The target is an L,D-transpeptidase family protein from Alphaproteobacteria.

Target sequence: MSMIYTDQQLINRVETHAEGFSGWKKGIYLIAVRSSADIPDAFDDKAYVFECKKTGEQPSFFMVATCTTHPGVDVLKHYATNKDYNKAGAPLLKSDTIVYESHTHGKHQGKYNAYRQTKPFPYHRDTDKDNKAEEQGPVTVGNISAHVHRASAFKISSKNHNWSAGCIVMNDPNKFNAFMTFMAKRPLSLCILKQF

Starting minibinder sequence: NEEEEEYEEVAEMMKEMKRNFNAILKVLREKGASKEVLEEAFEVQLEELENILEDMKEEGFGEEAIAVVMEYYEEVLEELEEFKEEN

A model of the two together, with the target as the first chain:
Amino acid sequence: MSMIYTDQQLINRVETHAEGFSGWKKGIYLIAVRSSADIPDAFDDKAYVFECKKTGEQPSFFMVATCTTHPGVDVLKHYATNKDYNKAGAPLLKSDTIVYESHTHGKHQGKYNAYRQTKPFPYHRDTDKDNKAEEQGPVTVGNISAHVHRASAFKISSKNHNWSAGCIVMNDPNKFNAFMTFMAKRPLSLCILKQF
Amino acid sequence: NEEEEEYEEVAEMMKEMKRNFNAILKVLREKGASKEVLEEAFEVQLEELENILEDMKEEGFGEEAIAVVMEYYEEVLEELEEFKEEN
Repeated sequence: MSMIYTDQQLINRVETHAEGFSGWKKGIYLIAVRSSADIPDAFDDKAYVFECKKTGEQPSFFMVATCTTHPGVDVLKHYATNKDYNKAGAPLLKSDTIVYESHTHGKHQGKYNAYRQTKPFPYHRDTDKDNKAEEQGPVTVGNISAHVHRASAFKISSKNHNWSAGCIVMNDPNKFNAFMTFMAKRPLSLCILKQF
Repeated sequence: NEEEEEYEEVAEMMKEMKRNFNAILKVLREKGASKEVLEEAFEVQLEELENILEDMKEEGFGEEAIAVVMEYYEEVLEELEEFKEEN
């Protein structure tokens, strides 16, 4: 399946498949498309940024960036090997889901500007604790600190490693900076879709 | 050499950041963003450059590479001050 979409394809998919969608509301949306390719430790997802200028109007496209929506391999290995600390497995936000204004401007790890999860979002945990980030098991709704942030400040990262513990991570620092600048500290709605 | 390559990579990163920032400001203005939104976009860029400078110092980047980032930081700061005076 292709990871190339028109604006209208993305808009229509959110409207028909994102659980929790109740109309376009004024604000900014990150529509992440989670790749079905299942390449371990890759940045193989896409983050599409749209703005709805007025509630009830169709949003307009701003930018796209390569990202991951999965925990990195090193994080998955940590949960697989440290049973005494991490009994529930690594978290994974549920696809085909939208939460309005789920994220607000803040700091990632106290260091740099990012978008922090501030509302509950449906998620799974990797309960079989294998080295795969699978959408399996019961869905819980909660705040798992699945923030939107970058990988390296200086280089485009090719491997997730431990950049994400379930966060949405853009691997191109220039794309992340463009995103943060456009956001201008405004609230962010997160939608995650499965590749279609 | 590593210092020359490091300097060139940082200089290219700053050029790209500058290009992107100017493009974003243009988009925000065309979309009718308020004075407050535009000011926040400037502040976000300044804060990111500050964070980059902090990271560079922690990672032991050379003074010439750091100076390239400082130069752009000062340019953005000056542009913000001009924006506030005009609006």

Every structure and outcome here comes from computation, and none is confirmed by experiment.

## Variant 1

Do Val27→Ile and Glu47→Asp give the binder better predicted affinity than the starting design, the first incumbent?

Prediction: No, about equal affinity. Ile27 rests against target Phe62, as valine does. The shorter Asp47 gives up a hydrogen bond to target Asn113 and a salt bridge to target Lys185, so those links seem dispensable here. Neither change is kept.

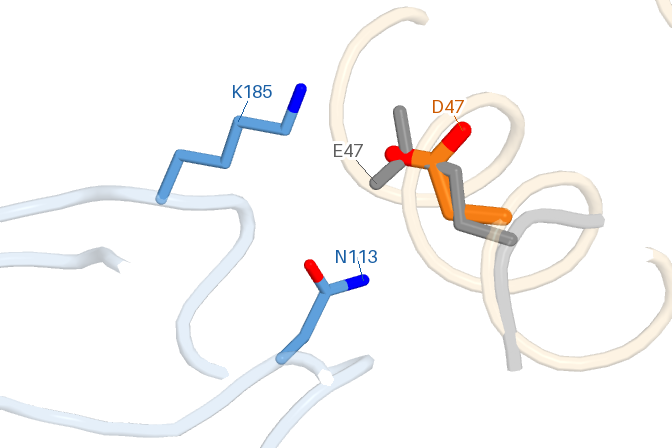
Glu47→Asp beside target Asn113 and Lys185, with the old side chain gray, the new one orange and target residues blue. These views use one predicted model apiece and draw its polar contacts as dashes; the discussion ignores those that don't recur across predictions.

## Variant 2

Is the variant with Glu16→Leu and Asp55→Glu a predicted improvement over the incumbent?

Prediction: Yes, an improvement. Leu16 keeps the contact with target Asn174. Glu55 stays against target Phe154 and, being one carbon longer, also forms a salt bridge with target Arg150. That bridge may help, but neither change is tested alone. Both carry forward.

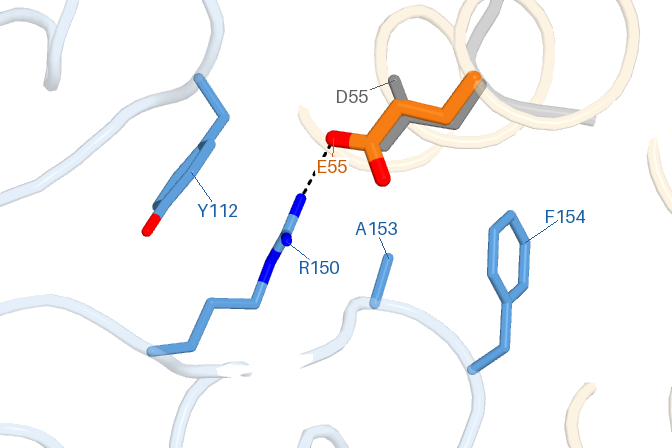
Asp55→Glu near target Arg150 and Phe154.

## Variant 3

Do Gln45→Leu and Glu59→Lys reduce predicted binding?

Prediction: Yes, they reduce it. Leucine cannot make glutamine's hydrogen bond to target Asn177 and finds no lasting contact instead. Binder position 59 only grazes target Phe154 with either charge, so the lost bond is the likelier cause. The incumbent stays.

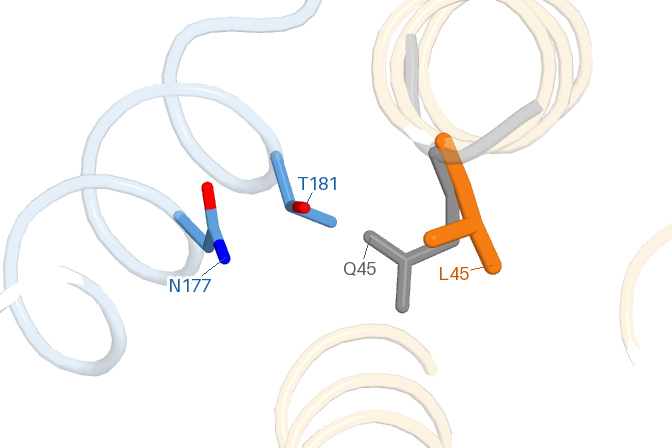
Gln45→Leu near target Asn177 and Thr181.

## Variant 4

With Met13→Thr, Ile24→Leu, Lys31→Asn and Val44→Glu, is the binder expected to become less sticky toward the target?

Prediction: Yes, far less sticky, with no reliable bound arrangement. In the incumbent, Met13 touches target Phe154, Ile24 sits against target Ala178, Thr181 and Phe182, Lys31 pairs with target Glu51, and Val44 meets target Met180 and Lys185. Burying a charge at position 44 could be costly, but any of the four may contribute. All are dropped.

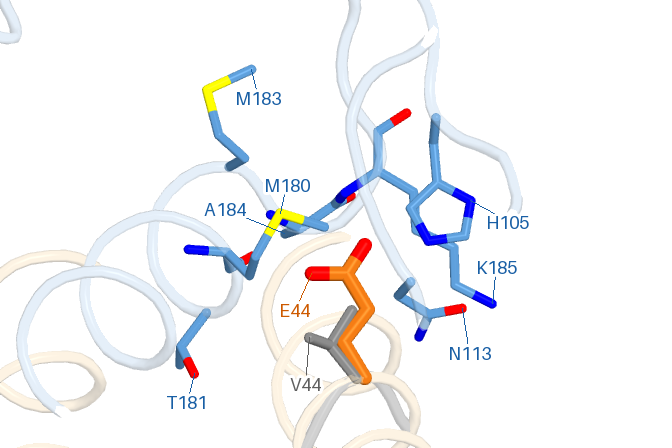
Val44→Glu, overlaid on the incumbent's pose, near target Met180 and Lys185.

## Variant 5

Would Lys31→Arg and Glu55→Asp make modelled binding worse or better?

Prediction: Neither better nor worse. Arg31 preserves the salt bridge to target Glu51 and the hydrogen bond to target Ser60. Asp55 switches its salt bridge from target Arg150 to target Lys111, which may compensate for the shortening. The incumbent stands.

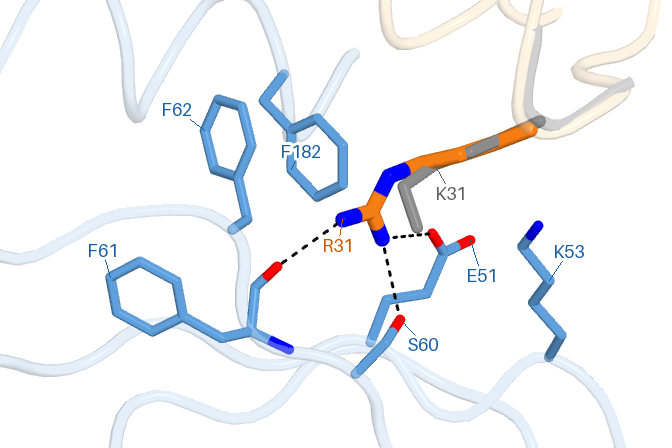
Lys31→Arg among target Glu51, Lys53, Ser60 and Phe182.

## Variant 6

Do Met13→Leu, Asn20→Asp, Ala33→Lys and Val37→Ile give better predicted affinity than the incumbent has?

Prediction: Yes, better affinity. Lys33, in a binder loop, adds a salt bridge to target Glu51, despite lying near the positive target Arg186. Leu13 and Ile37 retain contacts with target Phe154 and Arg186 respectively, Asp20 remains peripheral, and binder Lys31 loses a backbone hydrogen bond to target Lys53. The new bridge is a plausible, unisolated contributor. All four changes join the incumbent.

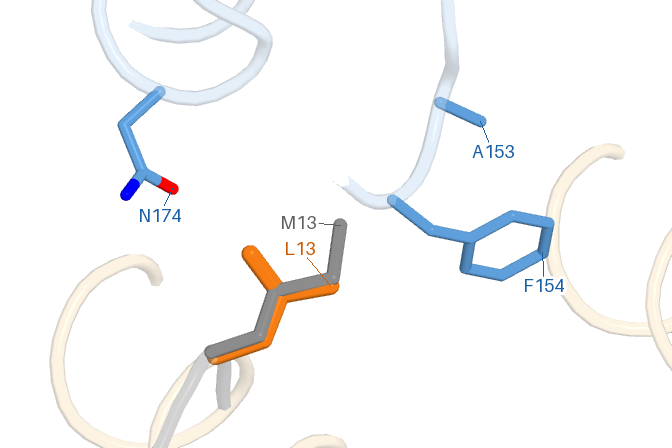
Met13→Leu near target Ala153, Phe154 and Asn174.

## Variant 7

Is the variant with Lys31→Asp, Glu48→Asn, Asn51→Asp and Glu82→Lys a predicted improvement?

Prediction: No, it's on par. Asp31 faces the like-charged target Glu51 but pairs with target Lys53. Asn48 exchanges a salt bridge to target Arg150 for a hydrogen bond to target Asn113, while binder Asp51 gains a bridge to target Lys107. Binder position 82 lies off the interface. Gains and losses apparently cancel, and nothing is kept.

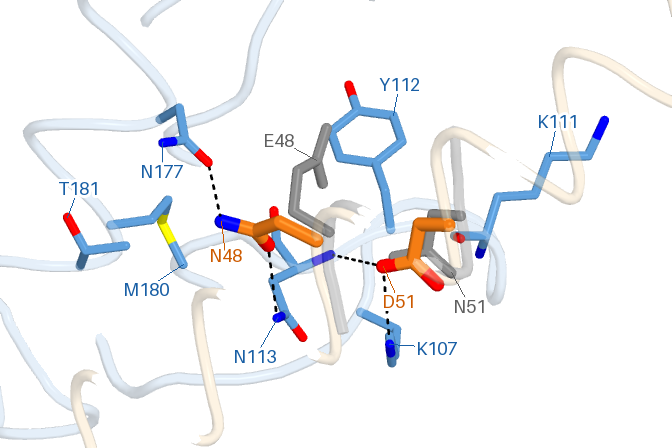
Asn51→Asp and Glu48→Asn near target Lys107, Tyr112 and Asn113.

## Variant 8

Do Phe21→Tyr, Glu40→His, Ile52→Leu and Phe61→Tyr reduce computed binding?

Prediction: No, binding holds. The conservative changes preserve packing: Tyr21 on target Thr181, and Leu52 and Tyr61 on target Phe154. His40 loses the salt bridge to target Lys185 but hydrogen-bonds to the backbone of target Ala184. Binder Glu43 takes over the bridge, perhaps cushioning the loss. The incumbent remains.

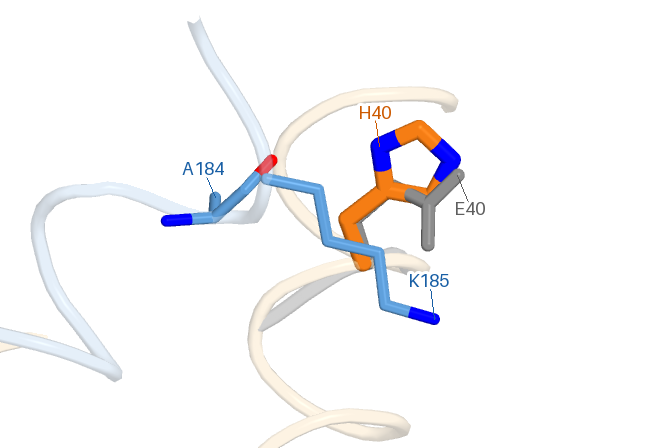
Glu40→His beside target Ala184 and Lys185.

## Variant 9

With Ile37→Leu, Ala41→Tyr, Val44→Leu and Asn51→His, does the modelled binder become less sticky?

Prediction: Yes, much less sticky, and its placement is uncertain. These positions line the binder's second helix. In the incumbent, Ile37 meets target Arg186, Ala41 skims target Thr181 and Ala184, Val44 meets target Met180, and Asn51 touches target Tyr112. A tyrosine may not fit in alanine's space, though the cause is unresolved. The variant is discarded.

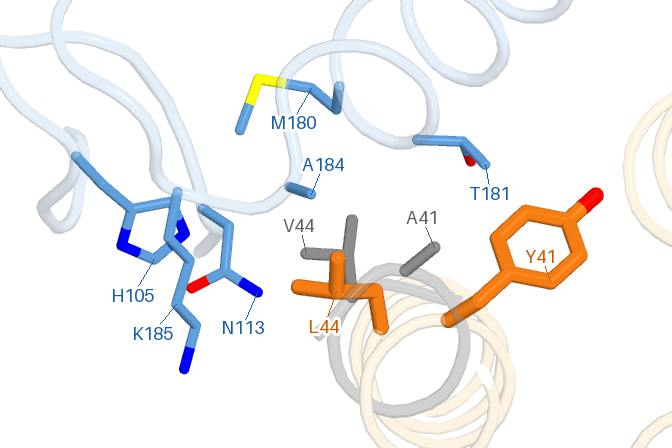
Val44→Leu and Ala41→Tyr near target Met180, Thr181, Ala184 and Lys185.

## Variant 10

Would Val10→Met, Ile52→Leu, Met56→Leu and Glu85→Ala make predicted binding worse or better?

Prediction: Neither. Leu52 and Leu56 still cover target Phe154, suggesting that this ring accepts various nonpolar partners. Met10 only brushes it, and binder position 85 makes no lasting contact. None carries forward.

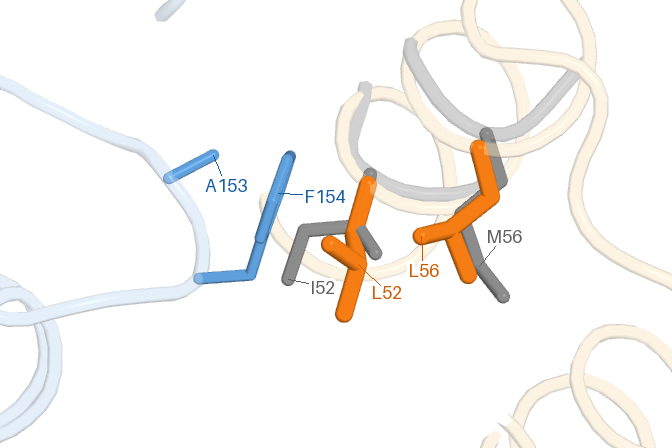
Ile52→Leu and Met56→Leu beside target Ala153 and Phe154.

## Variant 11

Do Glu47→Lys and Glu48→Arg give better predicted affinity than the incumbent has?

Prediction: No, far poorer affinity, without a dependable pose. The incumbent's two glutamates pair with target Lys185 and Arg150. Reversing both charges probably turns attraction into repulsion along this positive surface. The glutamates stay.

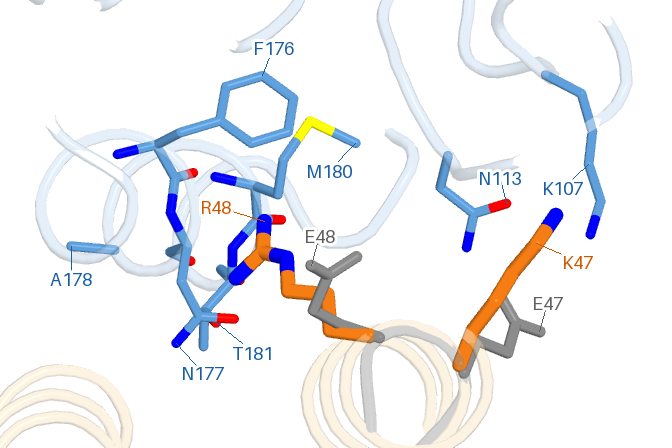
Glu48→Arg and Glu47→Lys, overlaid on the incumbent's pose, near target Lys107, Asn113 and Asn177.

## Variant 12

Is the variant with Leu28→His and Glu78→Ala expected to improve on the incumbent?

Prediction: No, it's on par. His28 keeps leucine's contact with target Phe182 and adds hydrogen bonds to the backbone of target Thr181 and Phe182. These may merely repay the cost of taking a polar ring out of water. Binder position 78 lies outside the interface. Neither change is retained.

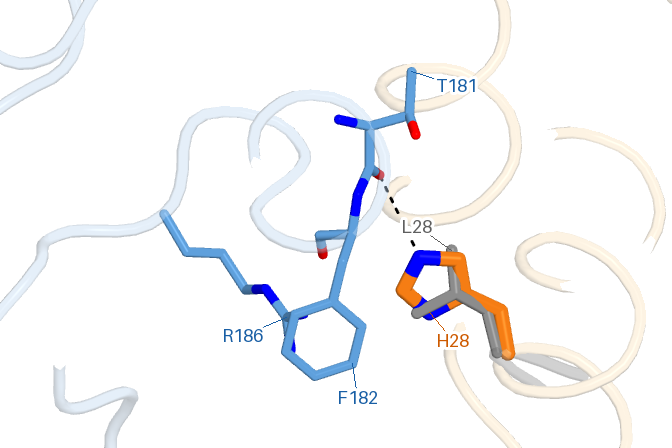
Leu28→His near target Thr181, Phe182 and Arg186.

## Variant 13

Do Leu16→Gly and Glu47→Asp reduce predicted binding?

Prediction: No, binding holds. Gly16 nearly loses contact with target Asn174. Asp47 keeps the hydrogen bond to target Asn113 but loses the bridge to target Lys185, against which binder Glu40 now packs. Neither the leucine nor that bridge appears essential. The incumbent is unchanged.

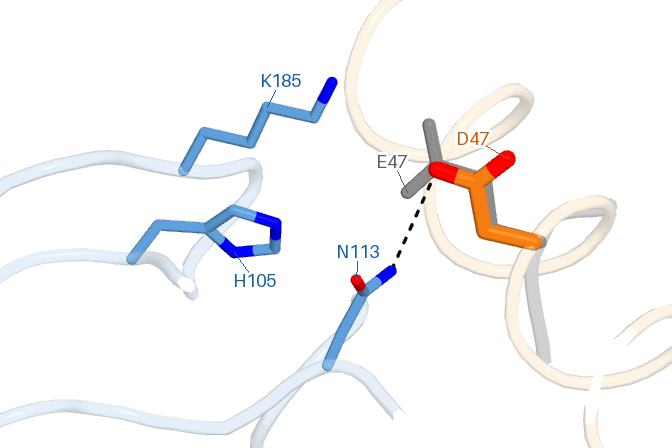
Glu47→Asp near target His105, Asn113 and Lys185.

## Variant 14

With Gln45→Tyr and Asn51→Tyr, is the binder predicted to become less sticky?

Prediction: Yes, less sticky. Tyr45 loses the hydrogen bond to target Asn177. Tyr51 touches target Lys111 as well as Tyr112, while binder Glu47 loses its salt bridge. The echo of variant 3 suggests that Gln45 matters, though neither variant isolates it. Both changes are dropped.

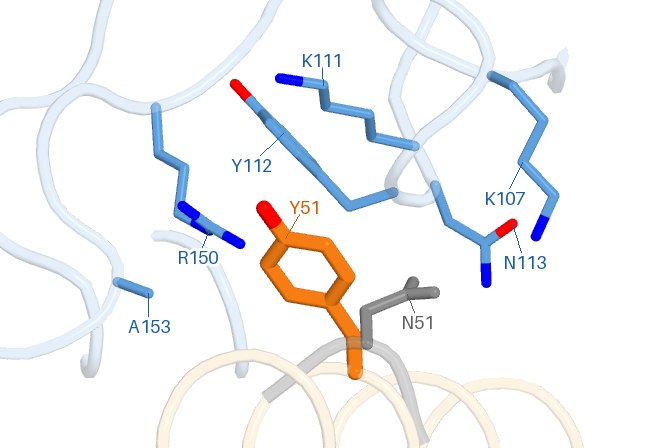
Asn51→Tyr near target Lys111 and Tyr112.

## Variant 15

Would Ile37→Leu and Ala41→Asp make computed binding worse or better?

Prediction: Far worse, with no trustworthy placement on the target. Aspartate may force a charge into the space where Ala41 approaches target Thr181 and Ala184. However, variant 9 also carries Ile37→Leu, so disturbed packing against target Arg186 could explain both results. The incumbent stays.

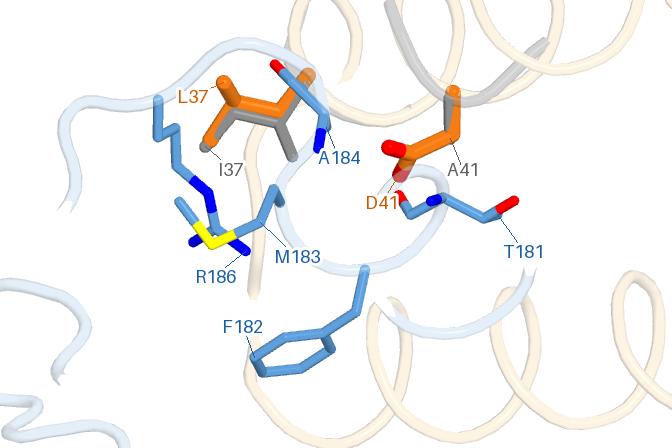
Ile37→Leu and Ala41→Asp, overlaid on the incumbent's pose, near target Thr181, Ala184 and Arg186.

## Variant 16

Do Met17→Gly and Leu28→Tyr give the binder better predicted affinity?

Prediction: No, much poorer affinity. Gly17 loses methionine's packing against target Asn177 and may loosen the binder's first helix. Tyr28 hydrogen-bonds to target Arg186 and the backbone of target Phe182, but binder Ile24, Lys31 and Ile37 lose contacts with that pair. Since histidine is tolerated here, tyrosine's greater bulk may be crowding its neighbours. Neither change is kept.

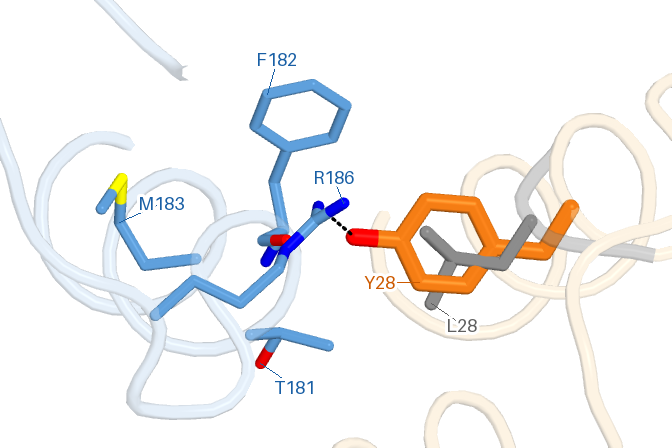
Leu28→Tyr near target Phe182 and Arg186.

## Variant 17

Is the variant with Phe21→His and Glu55→Phe a predicted improvement?

Prediction: No, it's a step backward. His21 hardly reaches target Thr181, and Phe55 keeps contact with target Phe154 but cannot pair with target Arg150. Either loss may matter, since the tolerated Tyr21 keeps its packing and the tolerated Asp55 keeps its charge. The incumbent stands.

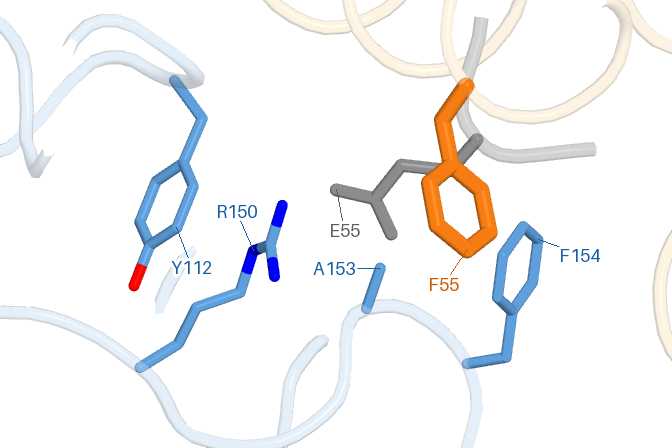
Glu55→Phe near target Arg150 and Phe154.

## Variant 18

Do Leu16→Asn, Val44→Leu, Glu48→Tyr and Asn51→Arg reduce modelled binding?

Prediction: Yes, they reduce it sharply. Tyr48 forfeits the bridge to target Arg150, and Arg51 puts positive charge beside target Lys111 and Arg150. Leu44 shifts off target Met180, and Asn16 barely reaches target Asn174. Binder Ile37 and Glu47 also lose contacts. Repulsion and altered packing probably combine, and the variant is discarded.

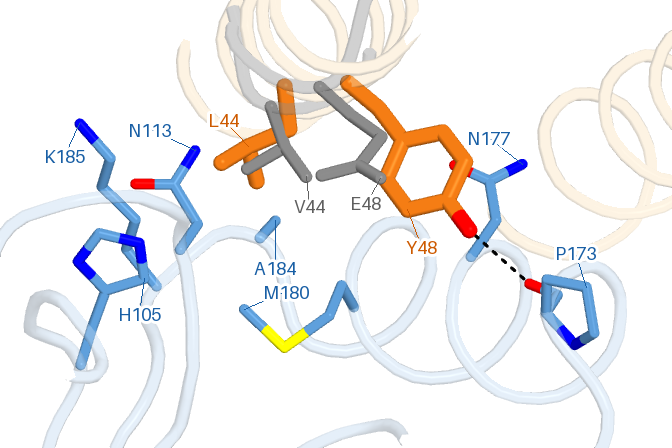
Val44→Leu and Glu48→Tyr near target Pro173, Asn177, Met180 and Lys185.

## What the predictions favor

The best design is variant 6, predicted to bind far better than the start. It carries Met13→Leu, Glu16→Leu, Asn20→Asp, Ala33→Lys, Val37→Ile and Asp55→Glu.

Final sequence: NEEEEEYEEVAELMKLMKRDFNAILKVLREKGKSKEILEEAFEVQLEELENILEEMKEEGFGEEAIAVVMEYYEEVLEELEEFKEEN

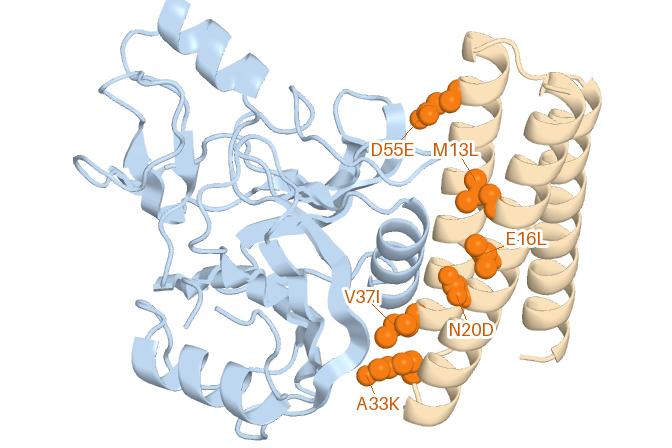
The final complex, with the target pale blue, the binder pale orange and side chains that differ from the start as orange spheres.

Every variant combines changes, so preferences at single positions are inferences. The predictions favor nonpolar cover for two target patches. Binder Phe21, Ile24 and Leu28 pack around target Thr181 and Phe182, with Tyr21 or His28 also tolerated. Binder Leu13, Ile52, Met56 and Phe61 surround target Phe154, where similar side chains can substitute.

Between these patches, the predictions favor an acidic second helix, with binder positions 40, 47, 48 and 55 facing target Lys185 and Arg150. Individual bridges can be traded, but positive charges at binder positions 47, 48 and 51 appear only in large predicted losses. Lysine instead suits binder position 33, near target Glu51.

The safest choices keep binder Gln45 and Met17 against target Asn177, along with the close fit of binder Ile37, Ala41 and Val44. Avoid bulk or charge at 41 and 44, leucine at 37, and glycine at 17 combined with tyrosine at 28.